# A nanobody against a Rhodocyclales response regulator

The target is a two-component system response regulator from Rhodocyclales, part of a family of bacterial signalling proteins; the sequence shown may be one domain of it. The binder is a nanobody of 118 residues. Everything here is computed, not measured: both the complexes and the verdicts on binding come from a model's own scoring of the interface, and no experiment has tested them.

Target sequence: MSQTKTLTTERGTPLRLLVVVPEQEGESAVERHLARTAAPGCEVIGRAFTETQALHRYFQCVPDVVILDCAVVPEEPARLVGLLKRMAPGSCIIALVGAADSVAACAARALGADAVGLLDDLSGLLDKLAAADTV

Starting binder sequence: QVKLEESGGGLVQAGGSLRLSCAASGRTFVRYAMGWFRQTPGKERELVAAIKRIGNTTHYADSVKGRFTISRDNAKSTVYLQMNSLKPEDTAVYYCAAKDTITGERYWGPGTQVTVSS

The two are predicted to dock like this:
């Protein structure tokens, strides 16, 4: 069956994002990137600066996608991926890493991240996930 | 791999209602995009309704908007199509479809006949 890559949408609801990034003043680079490239399709509904905050926020706000900057815990760069997948097997996680072939990237893939890439690739990763999510 | 099995089809009078169910077997139902397609003889299958994995966002063909509702129950690995205000033009074989959002593989059920008499 090859006819139906185009869907008629009744809901224009933005994807609800939880961003997990290192603590800093003001907007993170992740949030600025999203605002510039994906704004009408996405809404940041929560922020977390630690694994504990991320887990709490996840169940509090029930996001569609978690955007994880693996620099949040540099010594255990993808551990949150494993934790979330164990606690919420249906969770959808994009892991942002410093390099495509890094230890962090390999760990994120092994722990089950739905997409792994660089910040500059984020809008493309979201598009790829959305395209894959078409019956 | 997943296997899909539809139920709930049959004969109904115009204006009536039917509820289709699609039971999925397999370990990873939660990561599938799900949908219902229908086909009449001599035509290509057409999408009727879809429900995404991410956000459970729903999409409908224009011809069924407001009358049909798709939903999913991840605990039961089941997708539903509630069909209200049925019309003779809704007569078709209805197929459950699944797409693994990770591998891109698609799966189809054997189909269930819906016949709407006037």
């Amino acid at each position: 069956m090859s006819q139906t890559k185009t869907l008629t949408t009744e809901r224009g609801t933005p994807l609800r994002l939880l961003v997990v990034v290192p603590e800093q003043e003001g907007e993170s680079a992740v949030e600025r990137h999203l605002a510039r490239t994906a704004a009408p399709g996405c809404e940041v509904i929560g922020r977390a600066f630690t694994e504990t905050q991320a887990l709490h926020r996840y169940f509090q706000c029930v996001p569609d996608v978690v955007i994880l900057d693996c620099a949040v815990v540099p010594e255990e760069p993808a551990r949150l991926v494993g934790l979330l997948k164990r606690m919420a097997p249906g969770s959808c996680i994009i892991a942002l890493v410093g390099a495509a072939d890094s230890v962090a990237a390999c760990a994120a893939r092994a722990l089950g991240a739905d997409a792994v890439g660089l910040l500059d690739d984020l809008s493309g990763l979201l598009d790829k996930l959305a395209a894959a999510d078409t019956v | 791999q997943v296997k899909l099995e539809e139920s709930g089809g049959g004969l109904v009078q115009a204006g009536g209602s039917l509820r289709l169910s699609c039971a999925a077997s397999g370990r990873t139902f939660v990561r599938y995009a799900m949908g219902w397609f229908r086909q009449t003889p001599g035509k290509e299958r057409e999408l009727v309704a879809a429900i995404k994995r991410i956000g459970n966002t729903t999409h409908y063909a224009d011809s069924v908007k407001g009358r049909f509702t798709i939903s999913r129950d991840n605990a039961k690995s089941t997708v539903y199509l509630q069909m209200n205000s049925l019309k003779p033009e809704d007569t078709a074989v209805y197929y459950c479809a699944a797409k693994d959002t990770i591998t891109g593989e698609r799966y189809w059920g054997p189909g269930t006949q819906v016949t709407v008499s006037s």

Numbering runs sequentially along each chain, so binder positions do not follow an antibody scheme.

## How the starting design sits

In the modelled complex, the binder lies against the target's C-terminal end, roughly Ala130 to Val135, and reaches over to loops near Thr8, Gly90 and Asp114. In CDR2, binder Arg53 forms a salt bridge with target Asp114, although target Lys85, also positive, is close by. The Arg53 side chain also hydrogen-bonds to the backbone of Ser91, and its own backbone bonds to Asp133. Binder Ile54 fits against Leu15 and Cys92. In CDR3, Lys99 hydrogen-bonds to the backbone of Thr134 and contacts Val135, while Thr101 touches Ala132 and Asp133. Binder Ala33 and Phe37 also contact Val135.

Each variant below is compared with the parent sequence, meaning the best design so far.

## His59Thr with Ala97Asp

His59, in CDR2, hydrogen-bonds to target Thr9 and rests against it. Ala97, at the start of CDR3, only grazes Val135. Here the paired replacements are predicted to keep binding about steady, and the parent sequence stays as it was. Thr59 now sits against Leu7, and Asp97 still only grazes Val135. Binder Lys99 gains a hydrogen bond to the backbone of Ala132, while Ala33 loses Val135. These gains and losses may roughly cancel.

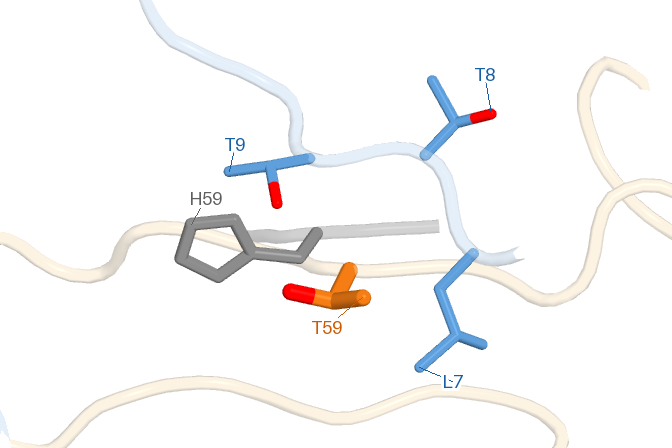
Close-up of His59Thr, with the old side chain in gray, the new one in orange and target residues Leu7, Thr8 and Thr9 in blue. Throughout, dashed lines are the polar contacts of just the one model drawn; some don't hold up in repeat predictions, and the text doesn't count them.

## Lys52Phe with Ile102Leu

Lys52, in CDR2, lies against target Asp133. Ile102, in CDR3, makes slight contact with Asp114. The Lys52Phe and Ile102Leu variant shows much poorer predicted binding and is not carried forward. The model finds no reliable placement, so new contacts cannot be read. Losing a positive charge beside Asp133 may contribute, but the two replacements are not separated.

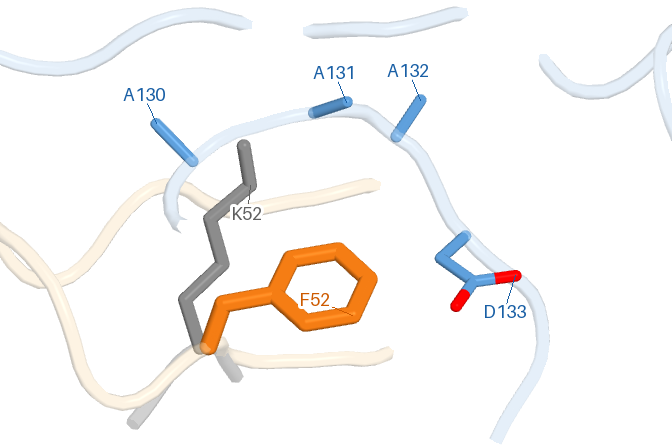
Close-up of Lys52Phe beside target residues Ala130 to Asp133.

## Thr57Ser with Ile102Thr

Thr57, in CDR2, rests against target Arg11, and Ile102 again has only its slight contact with Asp114. The complex formed by the target and the binder bearing both replacements is likely tighter than with the parent sequence, by a plain margin. Both are carried forward. Ser57 now just grazes Glu10, and Thr102 has no lasting contact. The contacts thin out rather than improve, so they do not explain the gain.

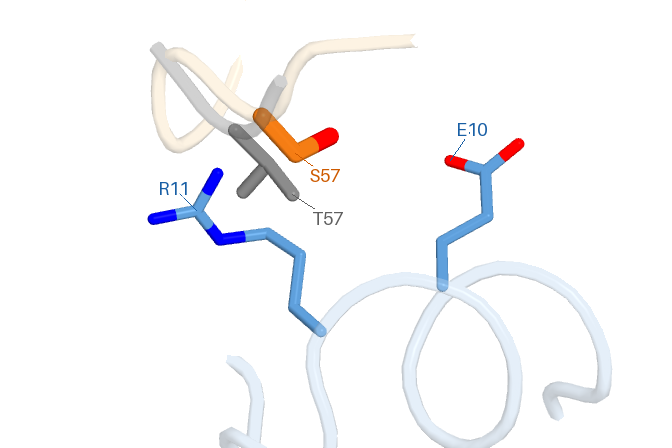
Close-up of Thr57Ser beside target residues Glu10 and Arg11.

## Gly35Gln with Lys99Met

Gly35, at the end of CDR1, lightly touches target Val135. Lys99 hydrogen-bonds to Thr134, through both its backbone and its side chain, and lies against Val135. It is binding to the target that is assessed for this variant, and it is predicted to bind far less strongly than the parent sequence, which stays unchanged. No dependable pose emerges. Methionine cannot replace lysine's charge or hydrogen bonds, a plausible cause, though the much larger residue at position 35 could be equally to blame.

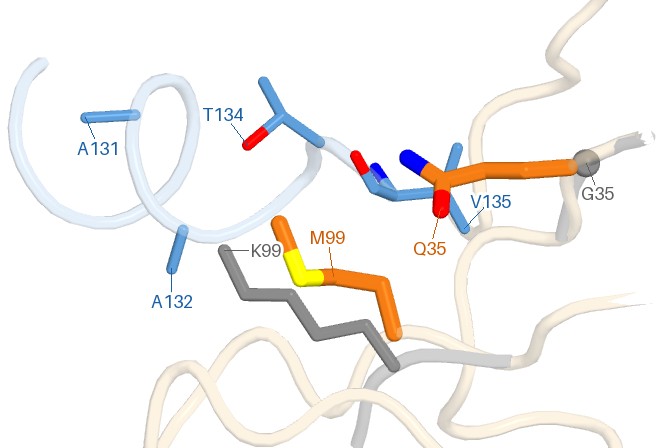
Close-up of Lys99Met and Gly35Gln, laid onto the earlier design's pose, with target residues Ala131, Ala132, Thr134 and Val135.

## Val30Gly

Val30, in CDR1, sits against target Gly90. Here Val30Gly, made alone, is predicted to raise binding plainly, and it is carried forward. Gly30 keeps only a slight contact with Gly90. Elsewhere, the Arg53 side chain gains a hydrogen bond to the backbone of Gly90, and the backbone of Gly55 bonds to Asp64. Removing bulk next to Gly90 may make room for these contacts.

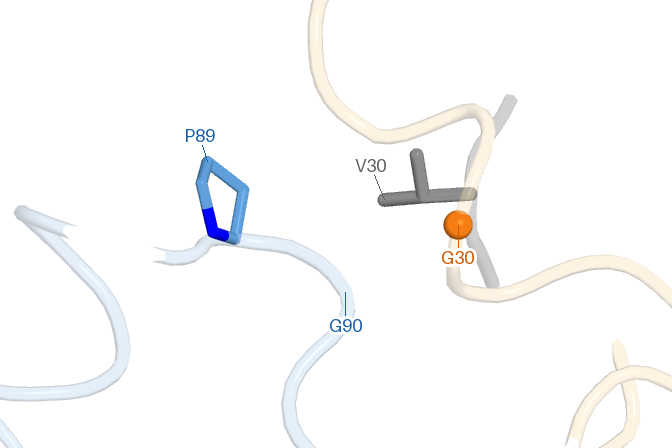
Close-up of Val30Gly beside target residues Pro89 and Gly90.

## Thr28Ala with Met34Leu

Thr28, in CDR1, has no steady partner on the target. Met34, also in CDR1, has a slight contact with Val135. The Thr28Ala and Met34Leu variant shows better predicted binding, and both replacements join the parent sequence. Ala28 now rests against Pro89, while Leu34 touches Val135 as lightly as methionine did. A small nonpolar residue plausibly suits proline, but the pair does not show which replacement matters.

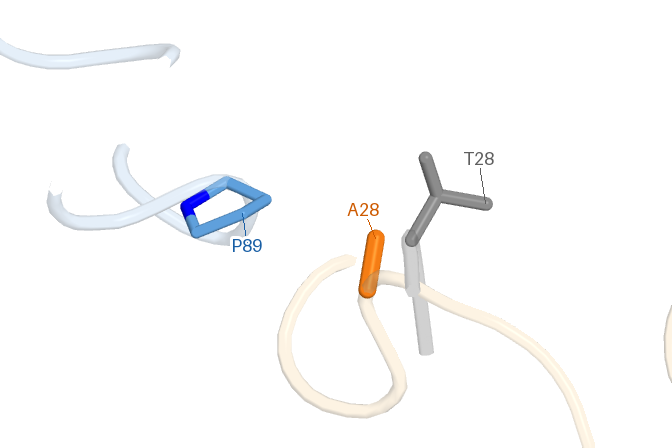
Close-up of Thr28Ala beside target residue Pro89.

## Ile54Leu

Ile54, in CDR2, now lies against target Asp64 and Cys92, and its backbone hydrogen-bonds to Asp133. The complex formed by the target and the binder bearing Ile54Leu is likely no different from that with the parent sequence, which keeps its isoleucine. Leu54 retains Cys92 and the backbone bond but loses Asp64. The two side chains are similar in size and equally nonpolar, which probably explains the small effect.

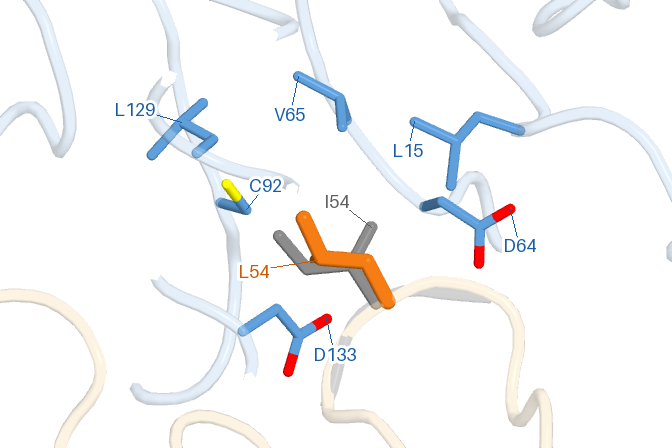
Close-up of Ile54Leu beside target residues Leu15, Asp64, Val65, Cys92, Leu129 and Asp133.

## Ala33Met with His59Phe

Ala33, in CDR1, fits against target Thr134 and Val135. His59 hydrogen-bonds to Thr9. It is binding to the target that is assessed here, and the variant is predicted to bind far less strongly than the parent sequence, which is retained. The model offers no trustworthy pose. Methionine is much larger than alanine and may crowd the contact with Thr134 and Val135, but His59Phe came with it and could share the blame.

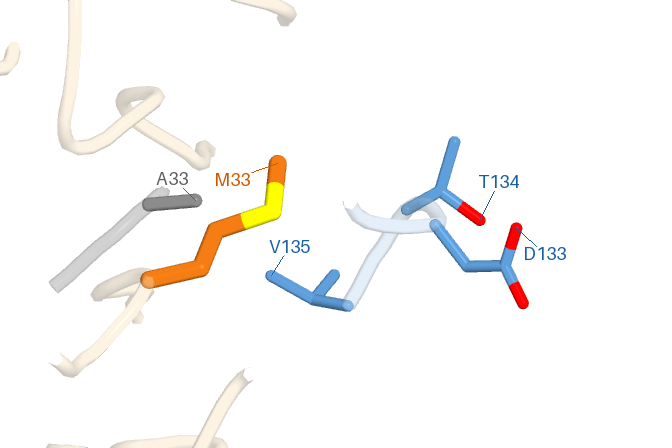
Close-up of Ala33Met beside target residues Asp133, Thr134 and Val135.

## Arg53Asn with Arg106Lys

Arg53 holds its salt bridge with target Asp114 and side-chain hydrogen bonds to the backbones of Gly90 and Ser91. Arg106, in CDR3, hydrogen-bonds to the backbone of Val135. Here the two replacements together are predicted to lower binding sharply, and neither is kept. No pose can be relied on. Asparagine has no charge to pair with Asp114, a likely factor, while the share due to Arg106Lys is unknown.

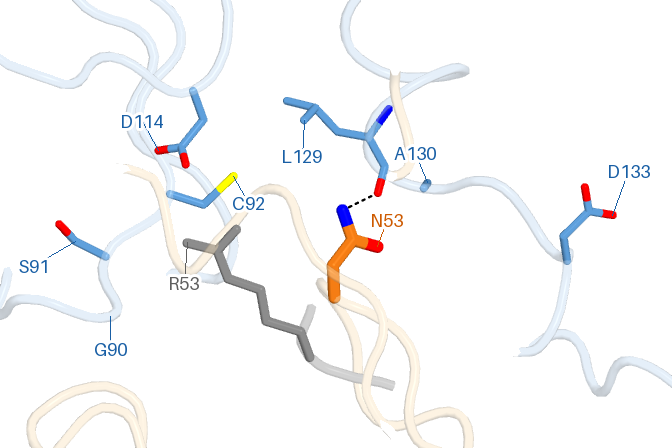
Close-up of Arg53Asn beside target residues Gly90, Ser91, Cys92, Asp114, Leu129, Ala130 and Asp133.

## Leu34Ile with Ser57Leu

Leu34 lightly touches target Val135, and Ser57 lightly touches Gly12. The Leu34Ile and Ser57Leu variant shows poorer predicted binding, and the parent sequence stands. Ile34 keeps the same light touch, while Leu57 settles against Thr9. Lys52 gains a hydrogen bond to the backbone of Asp133, but Lys99 loses its bond to the backbone of Thr134. That loss may contribute; the pair leaves the cause open.

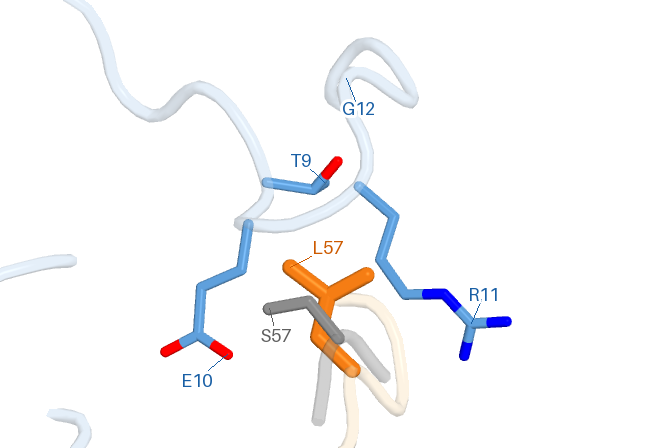
Close-up of Ser57Leu beside target residues Thr9, Glu10, Arg11 and Gly12.

## Ile54Leu with Asn56Gly

Ile54 has the contacts described above, with Asp64, Cys92 and Asp133. Asn56, also in CDR2, has no steady contact with the target. The complex formed by the target and the binder bearing both replacements is likely tighter than with the parent sequence, and both are carried forward. Leu54 keeps all of isoleucine's contacts, and Gly56 still makes none. Thr102 gains a hydrogen bond to Asp114, while Arg31 comes near the like-charged Lys85. Since Ile54Leu alone changed little, Asn56Gly or the combination probably matters, though Asn56Gly is never tested alone.

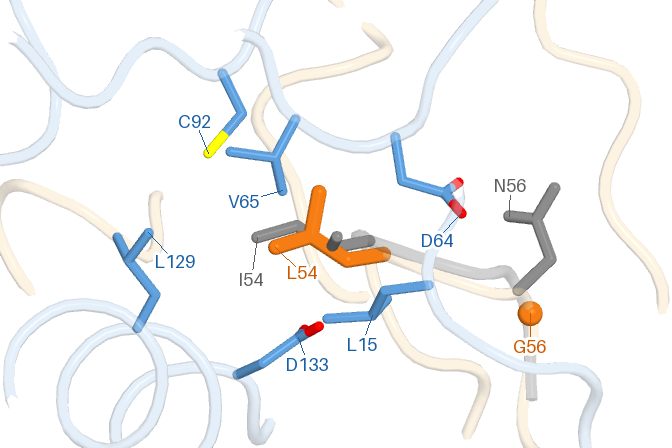
Close-up of Ile54Leu, from the variant that also carries Asn56Gly, with target residues Leu15, Asp64, Val65, Cys92, Leu129 and Asp133.

## Leu34Ile with Thr101Ile

Leu34 has its light contact with target Val135, and Thr101, in CDR3, sits against Ala132 and Asp133. It is binding to the target that is assessed for this variant, which is predicted to bind less strongly than the parent sequence; neither replacement is kept. Both positions hold their old contacts, and Leu54 adds one with Asp133. The contacts therefore do not explain the drop. Exchanging a polar side chain for a nonpolar one beside Asp133 may matter, but Leu34Ile is also present.

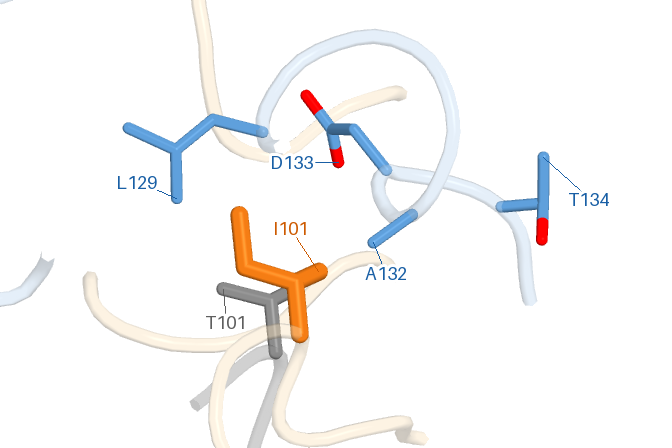
Close-up of Thr101Ile beside target residues Leu129, Ala132, Asp133 and Thr134.

## Ala28Thr with Gly30Val

Ala28 rests against target Pro89, and Gly30 lightly touches Gly90. Both replacements restore the starting residues. Here they are predicted to lower binding strongly, so alanine and glycine remain. Thr28 only grazes Pro89, whereas Val30 makes fuller contact with Gly90. More contact at position 30 thus does not mean better predicted binding, in keeping with the bulk suspected in Val30Gly.

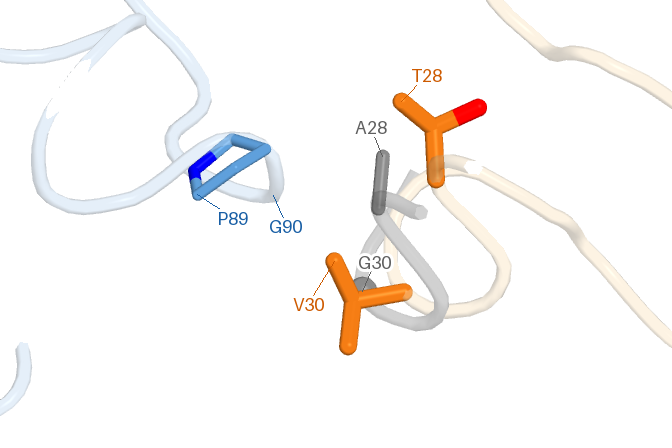
Close-up of Ala28Thr and Gly30Val beside target residues Pro89 and Gly90.

## Gly55Gln

Gly55, in CDR2, hydrogen-bonds through its backbone to target Asp64. The Gly55Gln variant shows essentially unchanged predicted binding, and glycine stays. Gln55 hydrogen-bonds to Thr9, Asp64 and the backbone of Pro14, and also touches Thr13. Such a rich set of contacts might be expected to help; the cost of holding a long, flexible side chain in place may offset it.

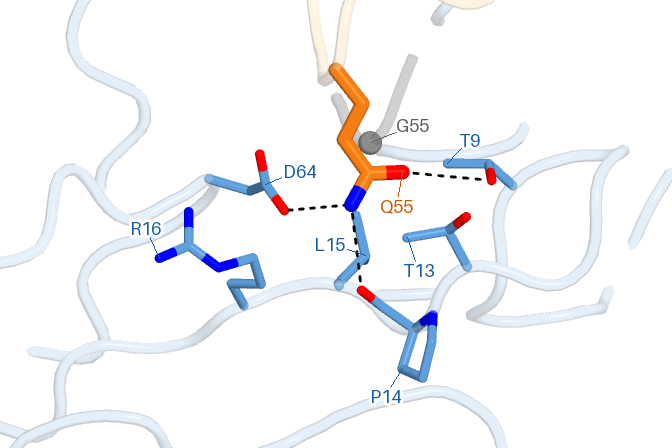
Close-up of Gly55Gln beside target residues Thr9, Thr13, Pro14, Leu15, Arg16 and Asp64.

## Arg53Glu

Arg53 keeps its salt bridge with target Asp114, its side-chain bonds to the backbones of Gly90 and Ser91, and a contact with Cys92. The complex formed by the target and the binder bearing Arg53Glu is likely far looser than with the parent sequence, so arginine stays. No reliable pose is found. Glutamate puts a negative charge where a positive one faced Asp114, and repulsion is the likely reason.

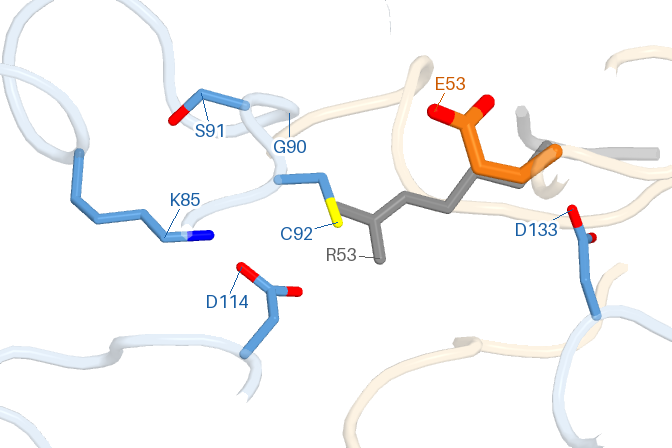
Close-up of Arg53Glu, laid onto the earlier design's pose, with target residues Lys85, Gly90, Ser91, Cys92, Asp114 and Asp133.

## The final design

The best design carries Thr28Ala, Val30Gly, Met34Leu, Ile54Leu, Asn56Gly, Thr57Ser and Ile102Thr. Its predicted binding is far better than that of the starting design.

Final binder sequence: QVKLEESGGGLVQAGGSLRLSCAASGRAFGRYALGWFRQTPGKERELVAAIKRLGGSTHYADSVKGRFTISRDNAKSTVYLQMNSLKPEDTAVYYCAAKDTTTGERYWGPGTQVTVSS

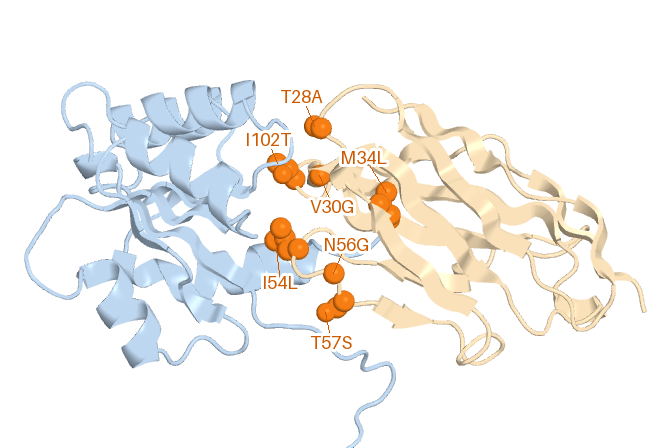
The whole final complex, with the target in pale blue, the binder in pale orange and the side chains that differ from the start as orange spheres.

## What this target wants from a binder

The predictions favor a positively charged anchor at binder position 53, facing target Asp114. Arginine is the clearest requirement: glutamate alone is heavily penalised, and asparagine fares badly in a pair. Lysine at 52 and 99, near Asp133 and Thr134, also looks worth keeping, though each was replaced only alongside another residue.

In CDR1, glycine at 30 is favored over valine beside Gly90, and a small nonpolar alanine at 28 appears to suit Pro89. Alanine at 33 and glycine at 35 are best left small, with the doubt that comes from paired replacements. Leucine at 34 seems safer than isoleucine, which appears in two weaker variants but never alone.

In CDR2, position 54 accepts either leucine or isoleucine against Cys92. Serine at 57 and glycine at 56 belong to improved pairs, while position 55 tolerates glutamine without gaining from it. In CDR3, threonine is the safer choice at 101, beside Asp133.

The predictions advise against removing positive charge near Asp114 and adding bulk near Gly90. They also warn against judging a replacement by its number of contacts: some gains come with fewer, and some added contacts bring no benefit.